Scientist: The target is an endospore appendages core domain-containing protein, with this sequence: MACNCSVTALTCCPDESNNFVQDKVCNPWSSSEASTFTVYGNNINQNIVGTGYLTYDVGPGVSPANAITVNVLDSGGGIIQTFTVTEGMSVAFTFRRFDVIQIVTPATPVGTYQGEFCITTRYVMS

The starting design is an antibody Fv, numbered sequentially along each chain: VH: QVQLVQSGAEVKKPGASVKVSCKAFGYTFTSYALHWVRQAPGQGLEWVGWIFPYTGVTNYAQKFQGRVTMTRDTSISTAYMELSRLRSDDTAVYYCARLRSPLGDPDALAYWGQGTMVTVSS VL: DIQMTQSPSSVSASVGDRVTIACRASQSIDSYLNWYQQRPGKAPQLLIYAASTLHSGVPSRFSGSGSGTDFTLTINSLQPEDFATYYCQQTDGRNWTFGGGTKLEIK

Structure prediction before any mutation:
Amino acid sequence: MACNCSVTALTCCPDESNNFVQDKVCNPWSSSEASTFTVYGNNINQNIVGTGYLTYDVGPGVSPANAITVNVLDSGGGIIQTFTVTEGMSVAFTFRRFDVIQIVTPATPVGTYQGEFCITTRYVMS
Amino acid sequence: QVQLVQSGAEVKKPGASVKVSCKAFGYTFTSYALHWVRQAPGQGLEWVGWIFPYTGVTNYAQKFQGRVTMTRDTSISTAYMELSRLRSDDTAVYYCARLRSPLGDPDALAYWGQGTMVTVSS
Amino acid sequence: DIQMTQSPSSVSASVGDRVTIACRASQSIDSYLNWYQQRPGKAPQLLIYAASTLHSGVPSRFSGSGSGTDFTLTINSLQPEDFATYYCQQTDGRNWTFGGGTKLEIK
């Protein structure tokens, strides 16, 4: 008898091998105030591998004063990587064992900061 | 020299809240997550969570989710842990501890405060 | 959460002895395992991280080994100052859980 999975259910038949899941998430990001905000949070008790990119498409004022910072943190709050991204640029990455990806926009210039975040993650379902 | 200096002992009644401070010296406070670990009298170590002072992002052990709040004041290089709705089994020494390295995988808790005794009794 | 089980819960030994302390994880944690020493009335001190890497300033008589689920801390040639409680800690999961501790008493 085949596994009783359906398109509306996330549960599948257990098997004796590792069950890898691959999820792709793409979202625009935007901030109109100086802020720190999370674009990705790992909410599962599994280590993940992620490949993705973050673009900084439009910001107020002029480069480099309007550059943003991207922080990638692990499960203990340790910094895996910090990127400085200037307007019109992007960063592509592959990380493992990360929990949080945050964008930090500067206090000045004031205005709207915008871009896109995409990540494809792979992890083992326990 | 890296040093973490914690606030003094507290005695509280059940149902109250406590806020323990941890002042950092000798390093760039915003570059390292600070962890909180507790130890009930005669018992082992229990991890509570961490705060990353640069952004203020936190991660709490599930047992404490909803009761613990970790904050910091970067102008005075001080982290805080507040535990609410105290119960007698929250009686413990509470430690703050800093990561070994700002970068590094794997990492560990290399620098510890002296501990703050919190006693919850009726 | 990943459960960490230490054994034995206590051990008595003489100065000069070789002592081993075990730590078992409920699932594989690779080498994301730390060891701490806590002397009575003091804060814990880091001994070993990454299962086998000695922290700076720790005497070479301490060593760690293992990967996956089974780990050991070994003290070669036990000294009087090694009287303490020893804890393992995993850092593979999102919650950094400790083992129950092993109290080392010197005869």
């Amino acid at each position: 008898m085949a596994c009783n999975c359906s398109v509306t259910a996330l549960t599948c038949c257990p098997d004796e091998s590792n069950n890898f899941v691959q999820d792709k998430v793409c979202n625009p990001w935007s901030s109109s105030e100086a802020s720190t905000f999370t674009v990705y949070g790992n909410n599962i008790n599994q280590n993940i591998v992620g490949t993705g990119y973050l673009t900084y498409d439009v910001g107020p004022g002029v480069s480099p004063a309007n550059a943003i910072t991207v922080n990638v943190l692990d499960s203990g709050g340790g910094i895996i990587q910090t990127f400085t991204v200037t307007e019109g640029m992007s960063v592509a990455f592959t990380f493992r064992r990360f929990d949080v990806i945050q964008i930090v926009t500067p206090a000045t210039p004031v205005g709207t900061y915008q871009g896109e975040f995409c990540i494809t993650t792979r992890y083992v379902m326990s | 020299q890296v040093q973490l200096v914690q606030s003094g002992a507290e005695v509280k009644k059940p149902g109250a809240s406590v806020k323990v401070s941890c002042k950092a010296f000798g390093y760039t406070f915003t570059s390292y997550a600070l962890h909180w670990v507790r130890q009930a009298p005669g018992q082992g170590l229990e991890w509570v969570g961490w705060i990353f002072p640069y952004t203020g992002v936190t991660n709490y052990a599930q047992k404490f989710q909803g009761r613990v709040t970790m904050t910091r004041d970067t102008s005075i290089s001080t982290a805080y842990m507040e535990l609410s709705r105290l119960r007698s089994d929250d009686t413990a020494v509470y430690y703050c501890a800093r990561l070994r390295s700002p970068l590094g995988d794997p990492d560990a808790l290399a620098y510890w405060g002296q501990g703050t005794m919190v006693t919850v009794s009726s | 959460d990943i459960q960490m089980t230490q054994s034995p819960s206590s051990v008595s030994a003489s100065v000069g002895d070789r002592v081993t302390i075990a730590c078992r994880a409920s699932q594989s944690i690779d080498s994301y395992l730390n060891w701490y020493q806590q002397r009575p009335g003091k804060a814990p001190q880091l001994l070993i991280y990454a299962a086998s890497t000695l922290h700076s300033g720790v005497p070479s008589r301490f060593s760690g080994s293992g990967s996956g689920t089974d780990f050991t801390l070994t003290i070669n040639s036990l000294q009087p100052e090694d009287f303490a409680t020893y804890y393992c800690q995993q850092t593979d999961g999102r919650n950094w859980t400790f083992g129950g501790g092993t109290k080392l008493e010197i005869k």

How does it sit?

Colleague: Every structure and outcome here is a computed prediction, with nothing measured. The antibody cups the target's Ser75–Gly76–Gly77 turn with heavy Ala33, His35 and Trp50 and light Trp96. On the flanking strands, heavy Phe52 lies against target Leu73 and Ile79, and heavy Pro102 makes a backbone hydrogen bond with Ile79. Light Asp92 and Arg94 form salt bridges with target Arg97 and Asp99, respectively. This design is the template until another outranks it.

Scientist: What happens with valine in place of heavy Ala33 and arginine in place of heavy Tyr54?

Colleague: The design ranks far worse. Ala33 rests against target Gly77 and Tyr54 only grazes target Asn71 and Val104, but the variant cannot be placed reliably. Valine may crowd the turn, though either change could be responsible.

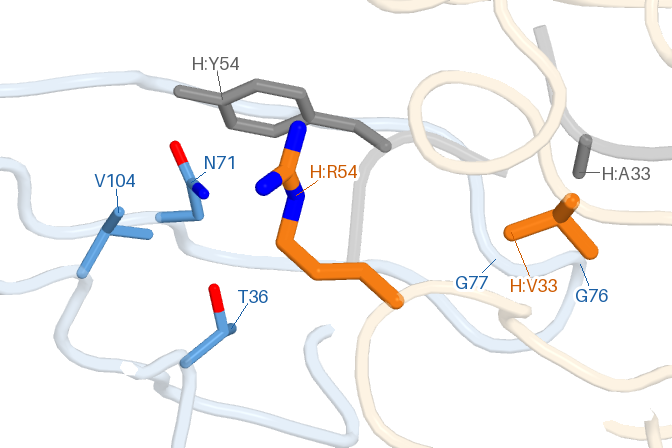
Valine in place of heavy Ala33 and arginine in place of heavy Tyr54 near target Gly77, Asn71 and Val104, with old side chains gray, new ones orange and target residues blue. The close-ups each come from a single predicted structure, whose polar contacts are dashed; the text follows the consensus of the predictions, so the two can differ.

Scientist: And tyrosine in place of heavy Phe52, with threonine in place of heavy Asp105?

Colleague: The pair is predicted to be harmless but no help, so the template stays. Tyrosine covers target Leu73 and Ile79 as phenylalanine does. Threonine removes a negative charge near target Asp74 and bonds to that residue through its backbone, with no net gain.

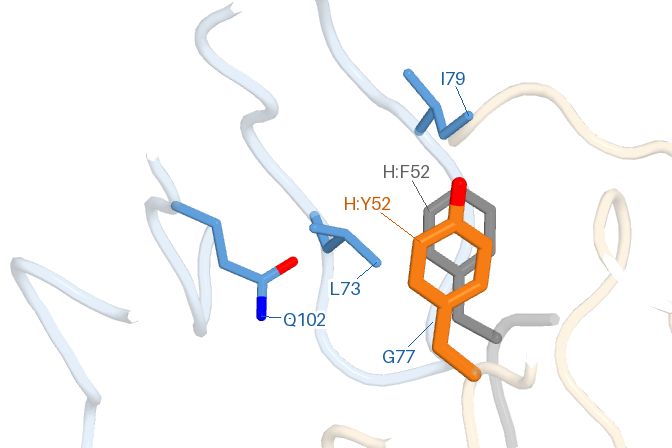
Tyrosine in place of heavy Phe52, beside target Leu73 and Ile79.

Scientist: What about asparagine in place of heavy Phe52 and lysine in place of light Arg94?

Colleague: Together they are predicted to destabilize the complex. Asparagine still touches target Leu73 and bonds to the Gly77 backbone, but leaves Ile79, which also loses its bond to heavy Pro102. Lysine keeps the positive charge yet misses the salt bridge to target Asp99. Either loss could matter.

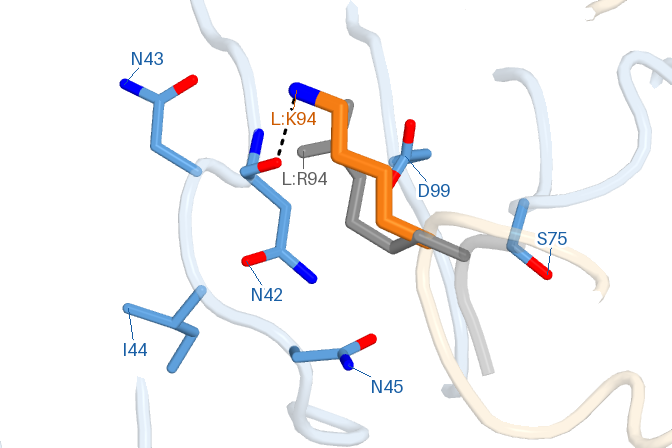
Lysine in place of light Arg94, near target Asn42, Asn45 and Asp99.

Scientist: How does histidine in place of heavy Trp50 fare?

Colleague: It is predicted to be very harmful. Tryptophan spans target Ser75 to Gly77 and hydrogen-bonds to the Ser75 backbone. The variant has no dependable structure, so I can only infer that the smaller ring supports the turn poorly.

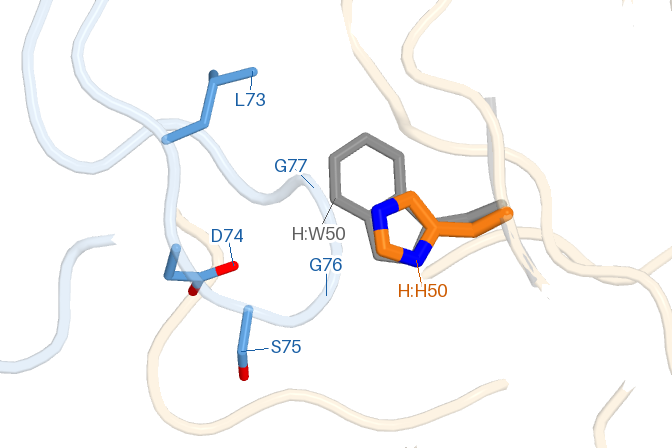
Histidine in place of heavy Trp50, overlaid on the template's pose beside target Ser75, Gly76 and Gly77.

Scientist: And tyrosine in place of light Asp92?

Colleague: That ranks better and becomes the template. Aspartate's salt bridge to target Arg97 and side-chain bond to target Asn47 disappear, while the backbone now bonds to both residues instead of Asn47 alone. Perhaps the loop's seating matters more than that charge pair.

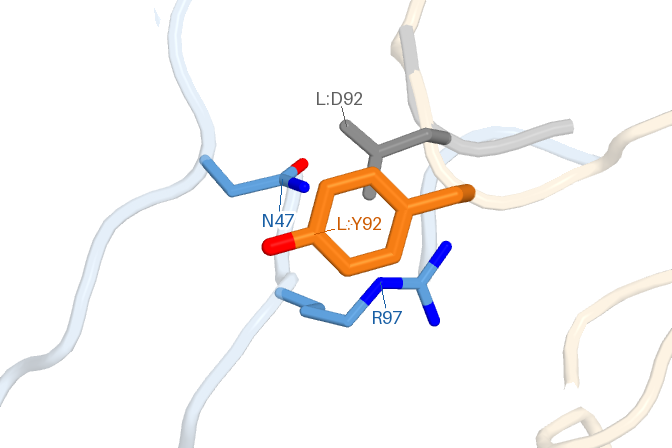
Tyrosine in place of light Asp92, with target Asn47 and Arg97.

Scientist: What does threonine in place of heavy Gly104 do?

Colleague: The design ranks about the same and is set aside. Threonine keeps the backbone bond to target Ile79, adds a hydrogen bond to Asp74 and nestles against Asp74 and Ile80. Light Trp96 loses its bond to target Ser75, however, which may offset the gain.

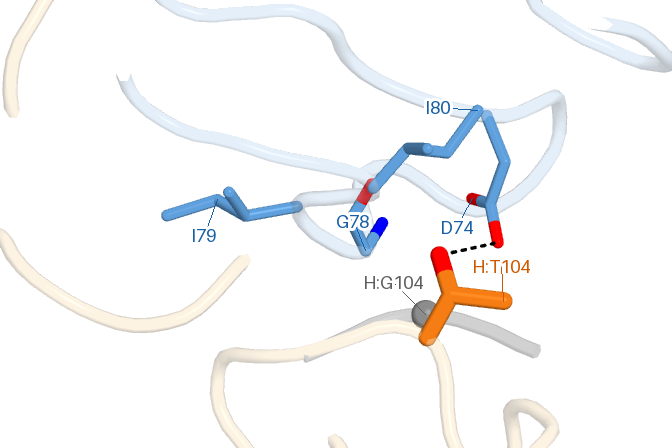
Threonine in place of heavy Gly104, near target Asp74, Ile79 and Ile80.

Scientist: Suppose there is threonine in place of heavy Asp105 and lysine in place of light Tyr92?

Colleague: That combination ranks worse. Heavy position 105 only skims the target with either residue, whereas lysine loses tyrosine's backbone bonds to target Asn47 and Arg97. A positive charge may sit badly beside that arginine, though the change isn't tested alone.

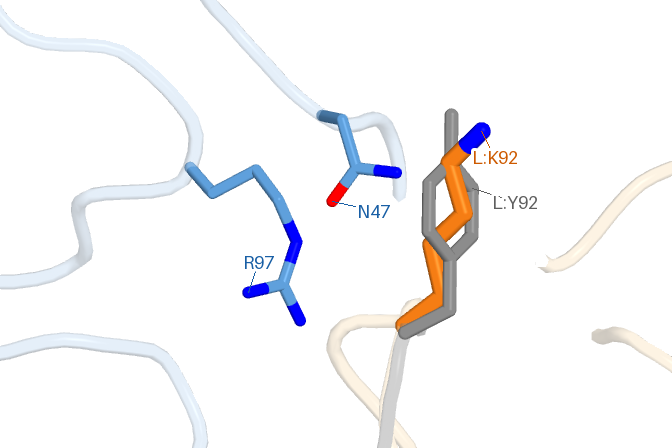
Lysine in place of light Tyr92, with target Asn47 and Arg97.

Scientist: How about valine in place of heavy Asn59 and histidine in place of light Trp96?

Colleague: They are predicted to be harmful together. Histidine preserves the bond to target Ser75 but no longer covers Gly76, plausibly because it is smaller. Asn59 is only at the edge of the interface, and valine makes no lasting contact.

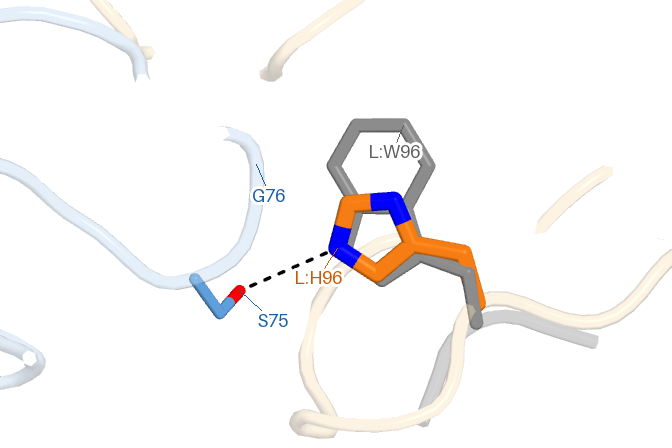
Histidine in place of light Trp96, beside target Ser75 and Gly76.

Scientist: And valine in place of heavy Asn59 with phenylalanine in place of heavy Trp50?

Colleague: This also ranks worse. Phenylalanine still covers the target's turn but has no ring NH to offer the Ser75 backbone. Valine merely brushes target Asp99, yet it appears in both of these designs and may share the blame.

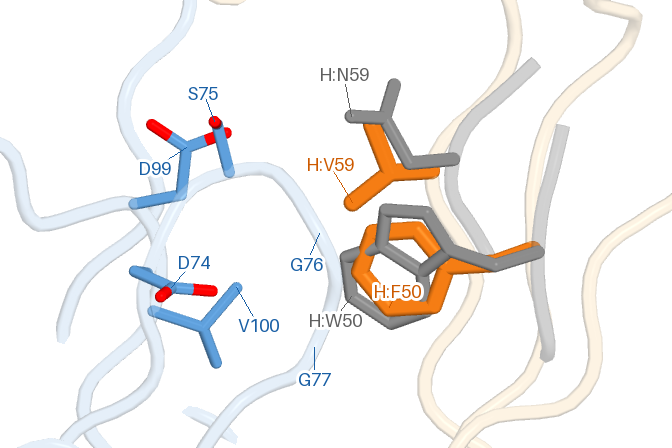
Phenylalanine in place of heavy Trp50 and valine in place of heavy Asn59, near target Ser75, Gly76, Gly77 and Asp99.

Scientist: What comes of isoleucine in place of heavy Gly104 and aspartate in place of light Thr91?

Colleague: They are predicted to destabilize the complex greatly. Aspartate adds a salt bridge to target Arg97, but neighboring light Tyr92 loses its backbone bonds to target Asn47 and Arg97. Isoleucine gives up glycine's backbone bond to target Ile79. One new charge pair apparently cannot repay those losses.

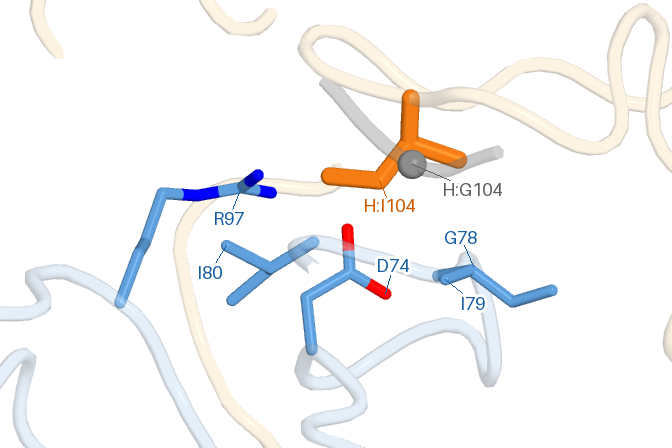
Isoleucine in place of heavy Gly104, near target Asp74, Ile79 and Ile80.

Scientist: And asparagine in place of light Trp96?

Colleague: It ranks far worse. Tryptophan bonds to target Ser75 and covers Gly76, while asparagine hardly reaches either. Heavy Asp107 gains contacts, including a salt bridge to target Arg97, without rescuing the design. As with histidine, the position seems to need a larger ring.

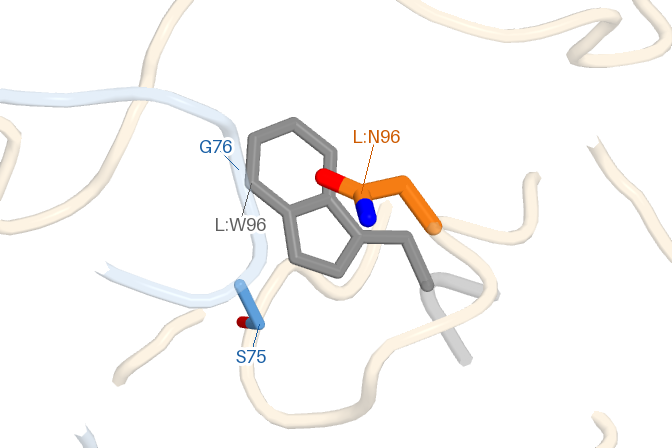
Asparagine in place of light Trp96, beside target Ser75 and Gly76.

Scientist: What does histidine in place of heavy Trp50 do on the current template?

Colleague: It is predicted to be harmful here too. Histidine keeps the bond to the target Ser75 backbone but stops resting against that residue, and light Gly93 and Trp96 lose their bonds to it. Alongside the phenylalanine design, this suggests that tryptophan's breadth and its hydrogen bond both count.

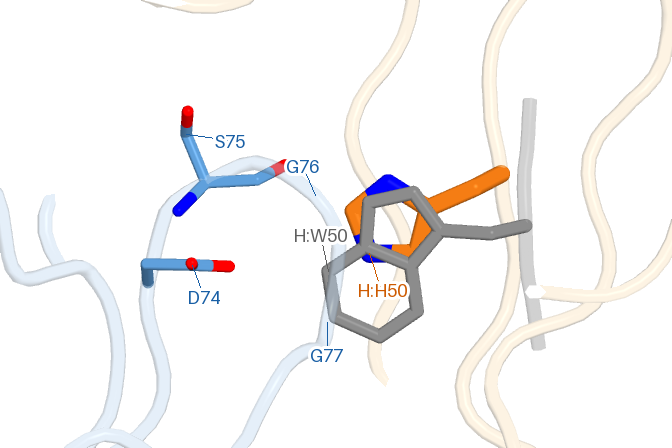
Histidine in place of heavy Trp50, with target Ser75, Gly76 and Gly77.

Scientist: How about phenylalanine in place of light Gly93 and serine in place of light Arg94?

Colleague: The pair is predicted to be neutral, and the template stands. Phenylalanine trades glycine's backbone bond to target Ser75 for contact with Asn45 and Gln46. Serine replaces the salt bridge to target Asp99 with a hydrogen bond, drops arginine's bonds to target Asn42 and Ile44, and bonds through its backbone to Asn45.

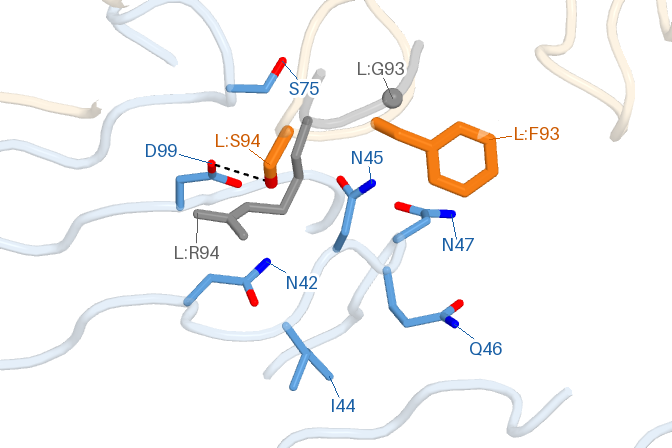
Phenylalanine in place of light Gly93 and serine in place of light Arg94, near target Asn45, Gln46 and Asp99.

Scientist: And serine in place of both heavy Gly104 and light Arg94?

Colleague: This is predicted to stabilize the complex, so both join the template. Heavy Ser104 keeps the backbone bond to target Ile79, hydrogen-bonds to Asp74 and touches Ile80. Light Ser94 exchanges the salt bridge for hydrogen bonding to target Asp99 and Asn45, retaining a bond to Ile44. Small hydroxyl side chains seem to suit both polar sites, but neither change is isolated.

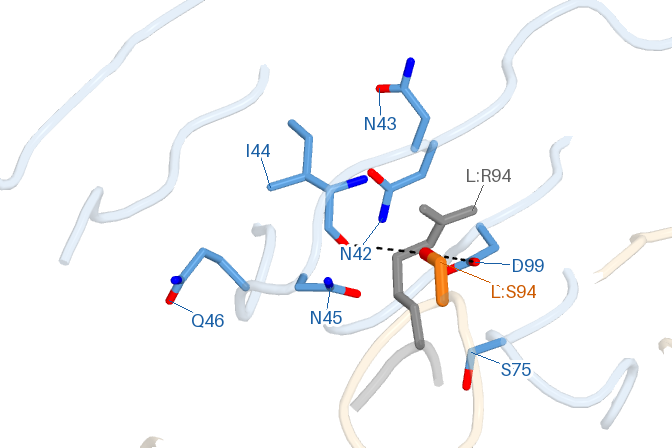
Serine in place of light Arg94, near target Ile44, Asn45 and Asp99.

Scientist: What about isoleucine in place of heavy Phe52?

Colleague: That design ranks far worse. Phenylalanine lies across target Leu73 and Ile79, whereas isoleucine scarcely meets the first and misses the second. Heavy Trp50 also parts from target Leu73, and heavy Thr55 from target Gln102. Since tyrosine keeps the ring's contacts and asparagine doesn't, aromatic shape seems to matter beyond hydrophobicity.

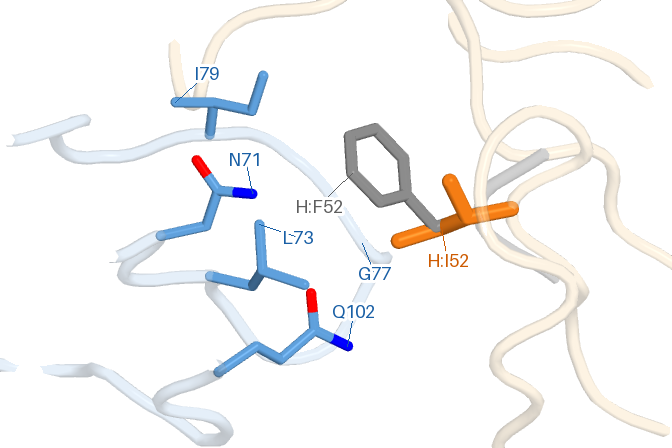
Isoleucine in place of heavy Phe52, beside target Leu73, Ile79 and Gln102.

Scientist: And serine in place of light Asp30?

Colleague: It is predicted to be harmless, without benefit, and isn't kept. Aspartate's hydrogen bond to target Asn47 goes and serine finds no regular partner, while light Ile2 meets target Asn45. That bond looks dispensable.

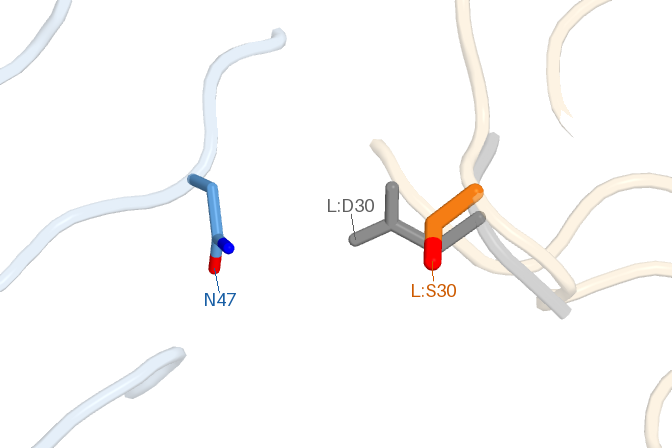
Serine in place of light Asp30, near target Asn47.

Scientist: What happens with tyrosine in place of heavy Leu103 and leucine in place of light Gly93?

Colleague: The pair is predicted to be helpful, and both are kept. Tyrosine leans on target Ile79 as Leu103 does. Light Leu93 gives up glycine's backbone bond to target Ser75 and settles against Asn45 and Gln46, while light Ser94 loses its bond to target Asp99. Added contact surface may explain the gain, but phenylalanine at light 93 touches the same residues in a neutral design, so the credit stays uncertain.

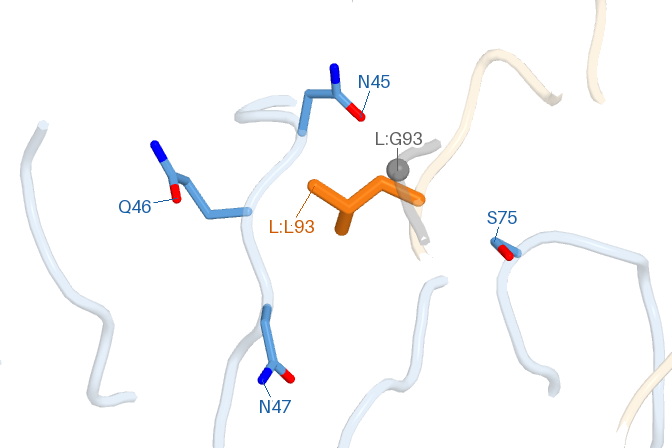
Leucine in place of light Gly93, near target Asn45, Gln46 and Ser75.

Scientist: Which design is best overall?

Colleague: That last one, which ranks far better than the start and has a confidently predicted interface. It carries heavy Tyr103 and Ser104 and light Tyr92, Leu93 and Ser94: VH: QVQLVQSGAEVKKPGASVKVSCKAFGYTFTSYALHWVRQAPGQGLEWVGWIFPYTGVTNYAQKFQGRVTMTRDTSISTAYMELSRLRSDDTAVYYCARLRSPYSDPDALAYWGQGTMVTVSS VL: DIQMTQSPSSVSASVGDRVTIACRASQSIDSYLNWYQQRPGKAPQLLIYAASTLHSGVPSRFSGSGSGTDFTLTINSLQPEDFATYYCQQTYLSNWTFGGGTKLEIK

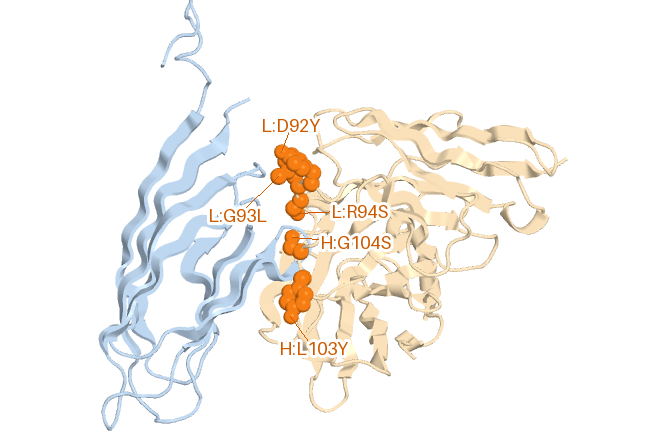
The whole final complex, with the target pale blue, the binder pale orange and side chains that differ from the start as orange spheres.

Scientist: So what does this target want from a binder?

Colleague: The predictions favor an aromatic cradle: tryptophans at heavy 50 and light 96 that cover the target's Ser75–Gly77 turn and hydrogen-bond to Ser75, plus phenylalanine or tyrosine at heavy 52 across target Leu73 and Ile79. Heavy 33 may need to stay small.

The gains come in the third binding loop of each chain. Tyrosine at light 92 helps on its own. Serines at heavy 104 and light 94 are favored as a pair, as is heavy Tyr103 with light Leu93.

The predictions argue against shrinking the central aromatics or disturbing the backbone bonds to target Ile79 and Arg97. Salt bridges appear to matter less than close fit, since the best design keeps neither of the original ones.